Client: A phenylalanine lies amid lysines and arginines at this site on the ribonuclease P protein component from Flavihumibacter. My binder is an 81-residue helical minibinder.

Target sequence: MINSLRKSERLKHRKKIDELFKNGKSFTIHPLRIYYKVEMLGPVLTTQPGNANVLEQKSGILTGVGVSKRHFRKAVDRIRIKRLLRESYRTQKHGLTGLVDSLQIRVDLFLIYTGRELPGLDICEKATGQSLEKLQRLLSEKP

Starting binder: DDEDDIDEIMELLEELIDEAEEQGDDELLSQLKTLRSYFILFMFFDGDGDDDEDEEEEEELIALFAALVRAARRRLRRRNQ

Predicted complex (target, then binder):
Amino acid sequence: MINSLRKSERLKHRKKIDELFKNGKSFTIHPLRIYYKVEMLGPVLTTQPGNANVLEQKSGILTGVGVSKRHFRKAVDRIRIKRLLRESYRTQKHGLTGLVDSLQIRVDLFLIYTGRELPGLDICEKATGQSLEKLQRLLSEKP
Amino acid sequence: DDEDDIDEIMELLEELIDEAEEQGDDELLSQLKTLRSYFILFMFFDGDGDDDEDEEEEEELIALFAALVRAARRRLRRRNQ
Repeated sequence: MINSLRKSERLKHRKKIDELFKNGKSFTIHPLRIYYKVEMLGPVLTTQPGNANVLEQKSGILTGVGVSKRHFRKAVDRIRIKRLLRESYRTQKHGLTGLVDSLQIRVDLFLIYTGRELPGLDICEKATGQSLEKLQRLLSEKP
Repeated sequence: DDEDDIDEIMELLEELIDEAEEQGDDELLSQLKTLRSYFILFMFFDGDGDDDEDEEEEEELIALFAALVRAARRRLRRRNQ
């Protein structure tokens, strides 16, 4: 458990990713570019009996990762970078998930590696940590 | 230096989105946001498969993306005049 990001926490559905990149906000903390989109939960209780609405209205974060196919043409390199990003996020996400739960919002998040060199875990951890810290500040300041 | 075109084009696209929003050009803004989403999904998202396109198809799509972004810049500059 501690070493993996749950599949239910991954942003993989193409329609949700399209919406994120159309209407989300972004910032850069080199070598990462961050896209995020916030959805406010309505006044409806998340425990109401019902169909998909109960699942769709829970607070939480879906997180995806991406790597430039042009910068990294070998699939093994892209897989390695994505694993480093997922691990960096998983080990540092708890402050953000706590904030998201307390605000009763949903966040779709996408971390894009924009560097040209294969990163080590230390670079990914530092940039991810700084990115999550900035996102927490942005979410705390927004109504 | 030619490999920097993606980053430069993405930054230009973000600038053009801001400009279209500022000008109130809702149609162009919607088109630019759609273009951003398609390009990011193509370049950075490995959906279900590992091999979406070969290098030749990738280069063609990048060139199309760059041309569309530059065309949007020309449209915004004509409206600013």

Consultant: Every structure and outcome here is computed, and none is measured. Each variant is compared with the template, the best design so far.

Client: What does aspartate 4 to valine do, near the binder's N-terminus?

Consultant: Predicted affinity holds steady. Asp4 only grazes the target's Arg116, while Val4 hydrogen-bonds to the target's Arg70 through its backbone, which requires no particular side chain.

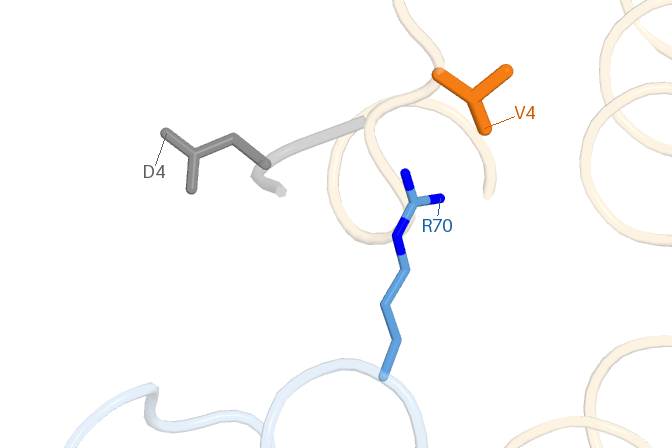
Aspartate 4 to valine by target Arg70, with the old side chain gray, the new one orange and target residues blue. The close-ups each come from a single predicted structure, whose polar contacts are dashed; the text follows the consensus of the predictions, so the two can differ.

Client: And phenylalanine 45 to leucine, in the loop after helix 2?

Consultant: The predicted effect is neutral. Both side chains rest against the target's Ile17 and Phe110, and Leu45 adds a backbone hydrogen bond to its Lys69. This hydrophobic patch apparently does not require a ring.

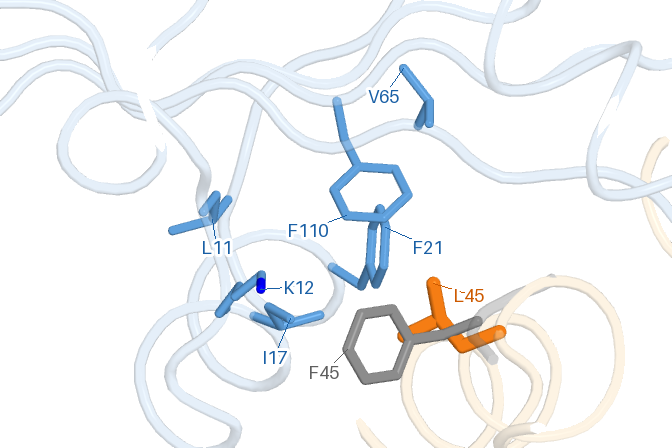
Phenylalanine 45 to leucine, with target Ile17, Phe21 and Phe110.

Client: What about glutamate 59 to glutamine, in helix 3?

Consultant: It is an equally good predicted binder. Glu59 forms salt bridges with the target's Arg70 and Arg73, whereas uncharged Gln59 just brushes Arg70. The bridge from binder Glu11 to target Arg33 also disappears.

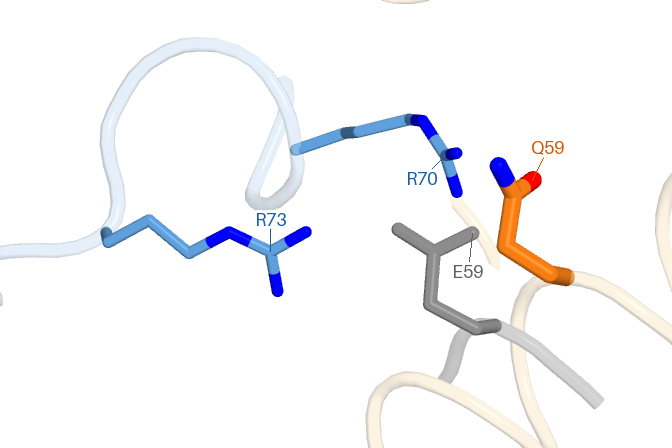
Glutamate 59 to glutamine, with target Arg70 and Arg73.

Client: And glutamate 59 to alanine?

Consultant: Predicted affinity stays level. Alanine gives up the same bridges to the target's Arg70 and Arg73. Such pairs may contribute little because water competes for exposed charges.

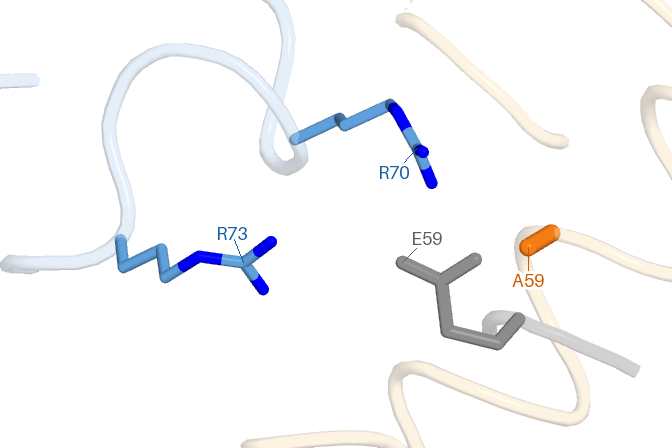
Glutamate 59 to alanine, with target Arg70 and Arg73.

Client: How does glutamate 14 to tryptophan fare, in helix 1?

Consultant: It is computed to be unfavorable. Glu14 makes a salt bridge with the target's Arg33 and a hydrogen bond with its Tyr35. With tryptophan, the binder cannot be placed reliably, so I can only infer that a bulky ring suits these polar partners badly.

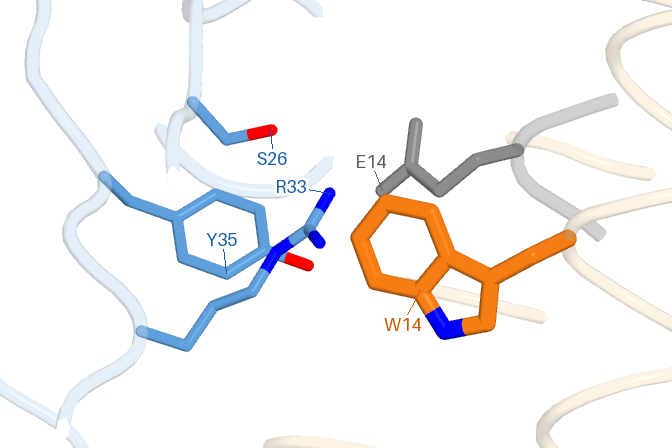
Glutamate 14 to tryptophan, with target Ser26, Arg33 and Tyr35.

Client: What about glutamate 55 to leucine, in helix 3?

Consultant: The change is computed to be neutral. Leucine still lies against the target's Arg73, though it cannot form the glutamate's salt bridge.

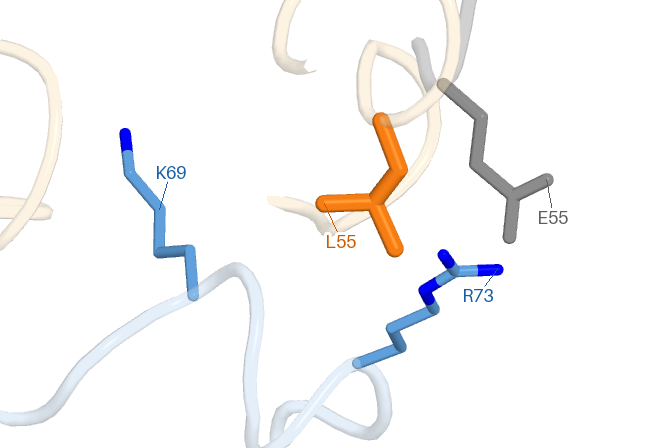
Glutamate 55 to leucine, with target Lys69 and Arg73.

Client: And aspartate 7 to alanine, in helix 1?

Consultant: Predicted binding is much the same. Asp7 only skims the target's Thr114, so little is lost when Ala7 makes no lasting contact. Binder Glu3 gains a backbone hydrogen bond to target Arg116.

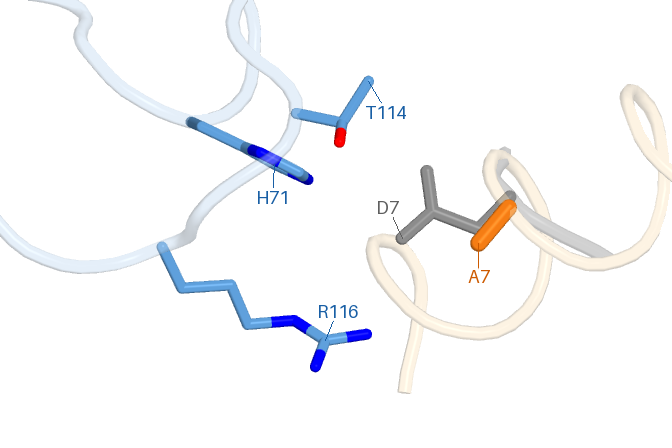
Aspartate 7 to alanine, with target His71, Thr114 and Arg116.

Client: What happens with lysine 33 to glutamate, in helix 2?

Consultant: Predicted affinity falls. Lys33 lies along the target's Lys22, and the glutamate variant has no dependable modelled position. An acid beside a lysine might look attractive, and the contacts do not explain the loss.

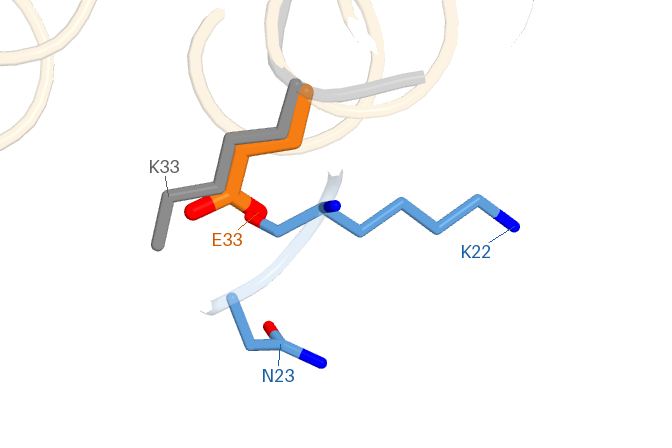
Lysine 33 to glutamate, with target Lys22 and Asn23.

Client: And serine 37 to arginine, one turn along?

Consultant: This is a poorer predicted binder. Ser37 hydrogen-bonds to the target's Asp18, including its backbone, and touches its Phe21. The arginine variant's placement is uncertain; perhaps the broad guanidinium group is hard to fit here.

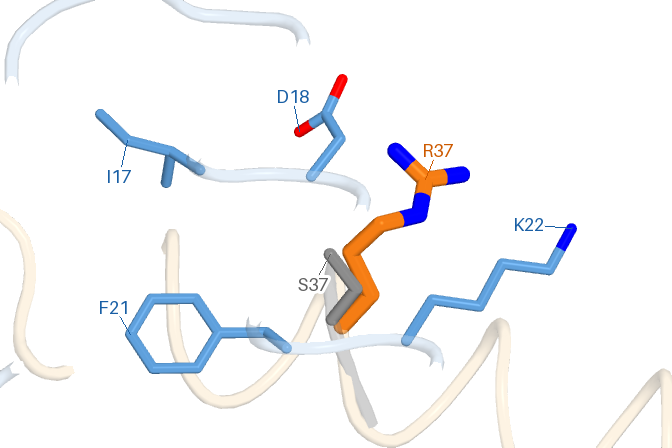
Serine 37 to arginine, with target Asp18, Phe21 and Lys22.

Client: What about glutamate 55 to glycine?

Consultant: Predicted affinity hardly moves. Contact with the target's Arg73 goes at this position, so the side chain seems dispensable. Elsewhere, binder Glu3 meets target Arg70, and binder Glu11 loses its bridge to target Arg33.

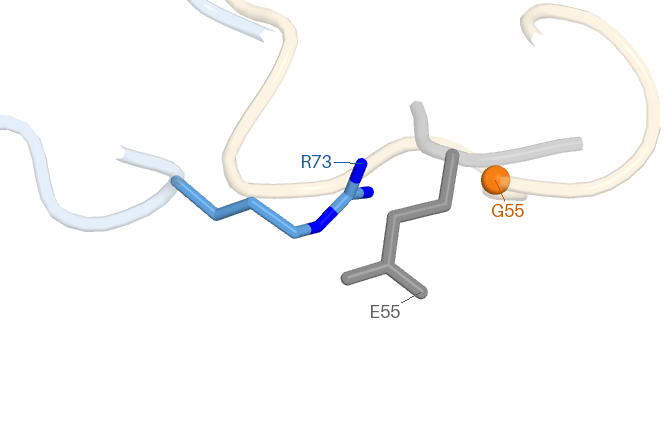
Glutamate 55 to glycine, with target Arg73.

Client: And glutamate 14 to leucine?

Consultant: It is predicted to impair binding. Leucine cannot reproduce the polar bonds to the target's Arg33 and Tyr35, and no trustworthy arrangement emerges. Together with tryptophan, this suggests that hydrophobic side chains are unwelcome here.

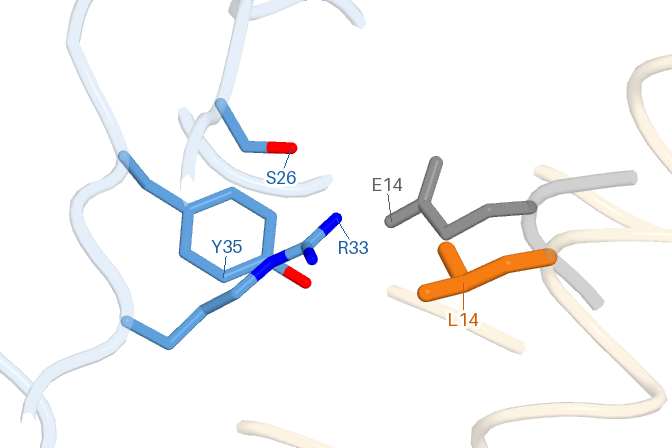
Glutamate 14 to leucine, with target Ser26, Arg33 and Tyr35.

Client: How about isoleucine 40 to leucine, in helix 2?

Consultant: Predicted affinity rises, and this variant becomes the template. Both residues sit against the target's Phe21 and Tyr35. Leucine branches farther from the backbone, which may suit those rings or the helix better. Binder Phe45 also gains contact with target Arg14, while binder Phe44 loses its backbone hydrogen bond to target Val67.

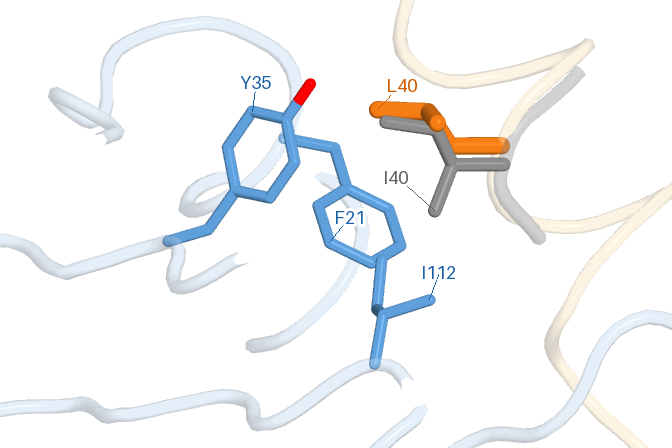
Isoleucine 40 to leucine, with target Phe21, Tyr35 and Ile112.

Client: And isoleucine 62 to serine, in helix 3?

Consultant: The predicted effect is negligible. Packing against the target's Arg70 gives way to a hydrogen bond with it, and binder Phe42 gains a backbone hydrogen bond to target Lys69. Arginine, with its hydrocarbon stem and polar tip, can accept either kind of neighbor.

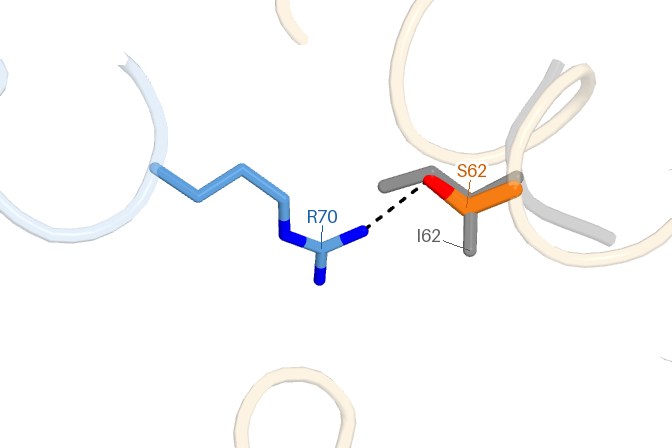
Isoleucine 62 to serine, with target Arg70.

Client: What about glutamate 14 to arginine together with phenylalanine 45 to tyrosine?

Consultant: The pair is computed to be neutral, so neither is kept. Binder position 14 loses its bonds to the target's Arg33 and Tyr35. Tyr45 retains contact with the target's Arg14 and Ile17, adding hydrogen bonds to the backbone of target Lys12 and, through its own backbone, to target Lys69. A gain could be masking a loss, but an acid at 14 is evidently not essential in this setting.

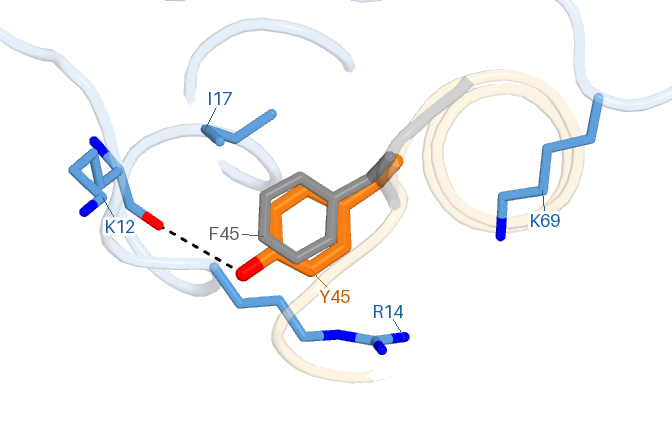
Phenylalanine 45 to tyrosine, with target Lys12, Arg14, Ile17 and Lys69.

Client: And serine 37 to lysine?

Consultant: The predicted effect is positive, and Lys37 joins the template. Serine's hydrogen bonds to the target's Asp18 go, and lysine stretches across its Asp18, Phe21 and Lys22. Binder Leu41 shifts from target Ile17 and Asp18 to target Arg14. A slim, flexible chain may fit where arginine does not, although arginine was assessed before Leu40 was present.

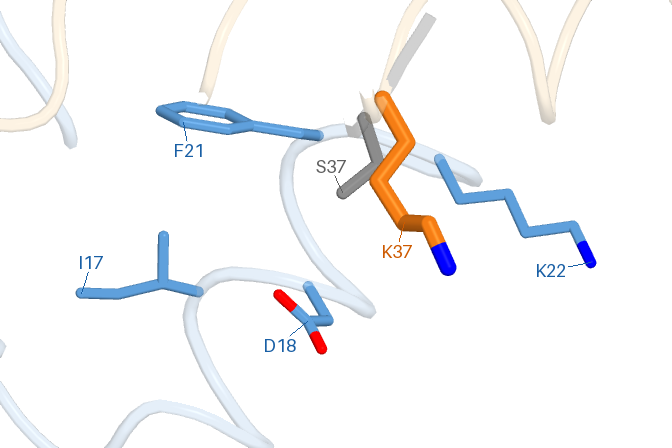
Serine 37 to lysine, with target Asp18, Phe21 and Lys22.

Client: What does methionine 43 to alanine do, late in helix 2?

Consultant: It gives a better predicted binder and is carried forward. The backbone-to-backbone hydrogen bond with the target's Lys69 survives, while methionine's contact with its Arg70 goes. Possibly a small, helix-favoring residue lets that target loop settle more easily.

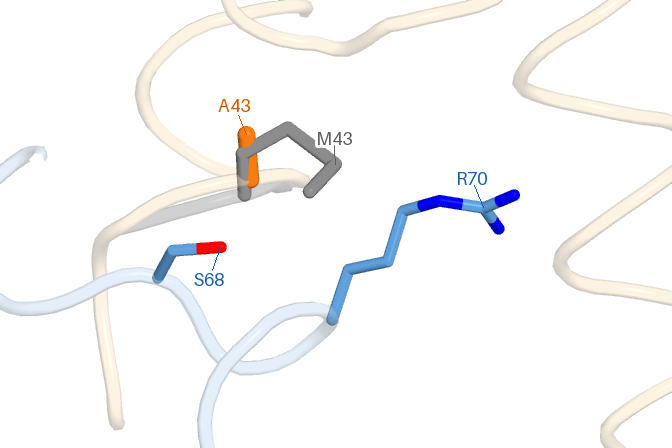
Methionine 43 to alanine, with target Ser68 and Arg70.

Client: And arginine 36 to leucine, in the same helix?

Consultant: Predicted affinity falls sharply. Arg36 hydrogen-bonds to the target backbone at Phe21, Lys22 and Gly24, and leans on target Tyr35. Leu36 only grazes Phe21 and Tyr35. The arginine probably caps the carbonyls exposed at the end of the target's helix, which leucine cannot do.

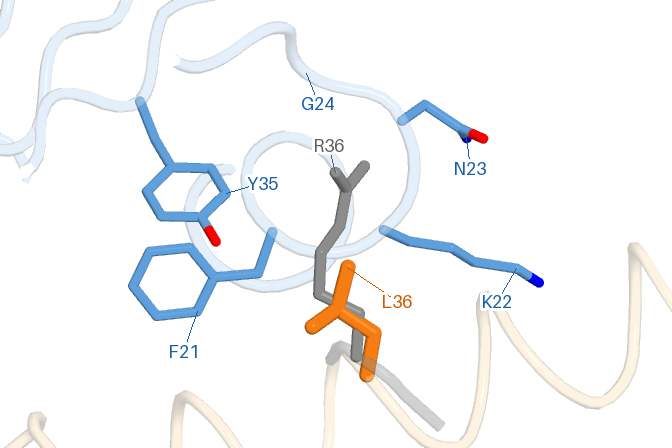
Arginine 36 to leucine, with target Phe21, Lys22, Gly24 and Tyr35.

Client: What about alanine 72 to leucine, in helix 3?

Consultant: It is predicted to leave binding unchanged. Neither residue makes a sustained contact with the target, so the extra bulk adds nothing to the interface.

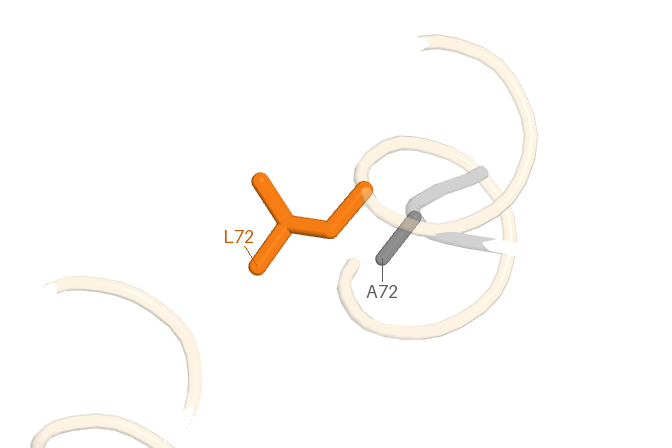
Alanine 72 to leucine, with no target residue near enough to draw.

Client: And aspartate 7 to tyrosine with glutamate 14 to aspartate?

Consultant: Together they are computed to be favorable, and both enter the template. Asp7, which by now has a salt bridge to the target's Arg116, gives way to a ring that nestles against target Ser68, His71, Thr114 and Arg116, with a hydrogen bond to the backbone of target Gly115. Asp14 keeps the glutamate's current hydrogen bonds to the target's Ser26 and Tyr35, and adds packing and a salt bridge with its Arg33. Either change, or both, could account for the gain.

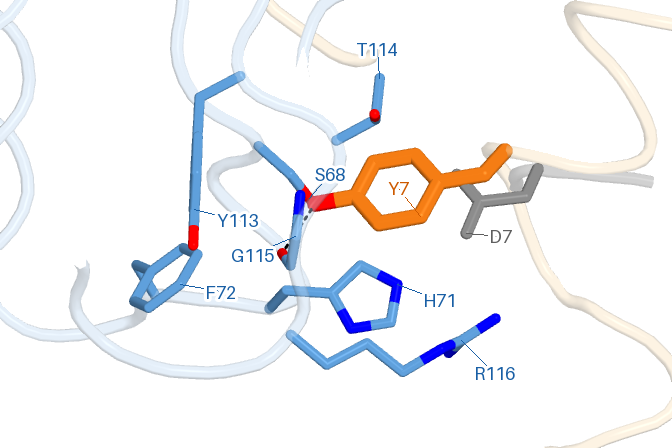
Aspartate 7 to tyrosine, with target Ser68, His71, Thr114, Gly115 and Arg116.

Client: Which design comes out best overall?

Consultant: That variant, which carries Tyr7, Asp14, Lys37, Leu40 and Ala43. It is a far better predicted binder than the starting design, and its interface is modelled with confidence.

Final binder: DDEDDIYEIMELLDELIDEAEEQGDDELLSQLKTLRKYFLLFAFFDGDGDDDEDEEEEEELIALFAALVRAARRRLRRRNQ

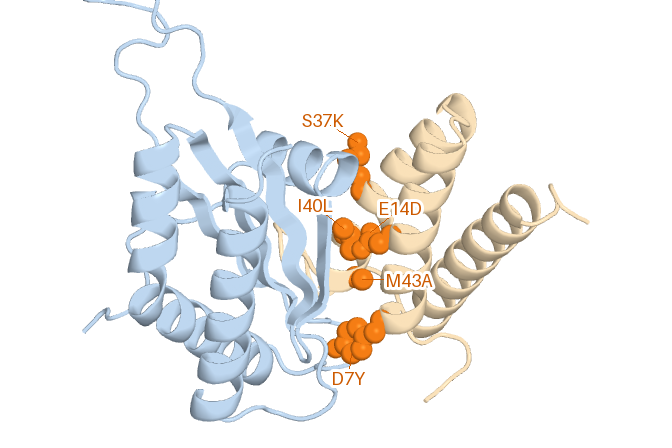
The final complex, with the target pale blue, the binder pale orange and the side chains that differ from the start as orange spheres.

Client: So what does this target want from a binder?

Consultant: The predictions favor an interface centered on binder helix 2, against the target's Phe21 and Tyr35. They favor arginine at 36 to bond with the target backbone, lysines at 33 and 37 alongside target Lys22, leucine at 40 on the aromatic rings, and a small alanine at 43, where the backbone meets target Lys69. Binder Leu41, Phe44 and Phe45 extend the hydrophobic surface, and leucine also serves at 45.

In helix 1, the predictions favor the pairing of tyrosine at 7, by the target's His71 and Thr114, with aspartate at 14, facing its Ser26, Arg33 and Tyr35. Although the site is rich in positive charge, the acids at 55 and 59 can each be replaced with little predicted cost. The changes to avoid, as modelled, are tryptophan or leucine at 14, glutamate at 33, arginine at 37 and, above all, leucine in place of the binder's Arg36.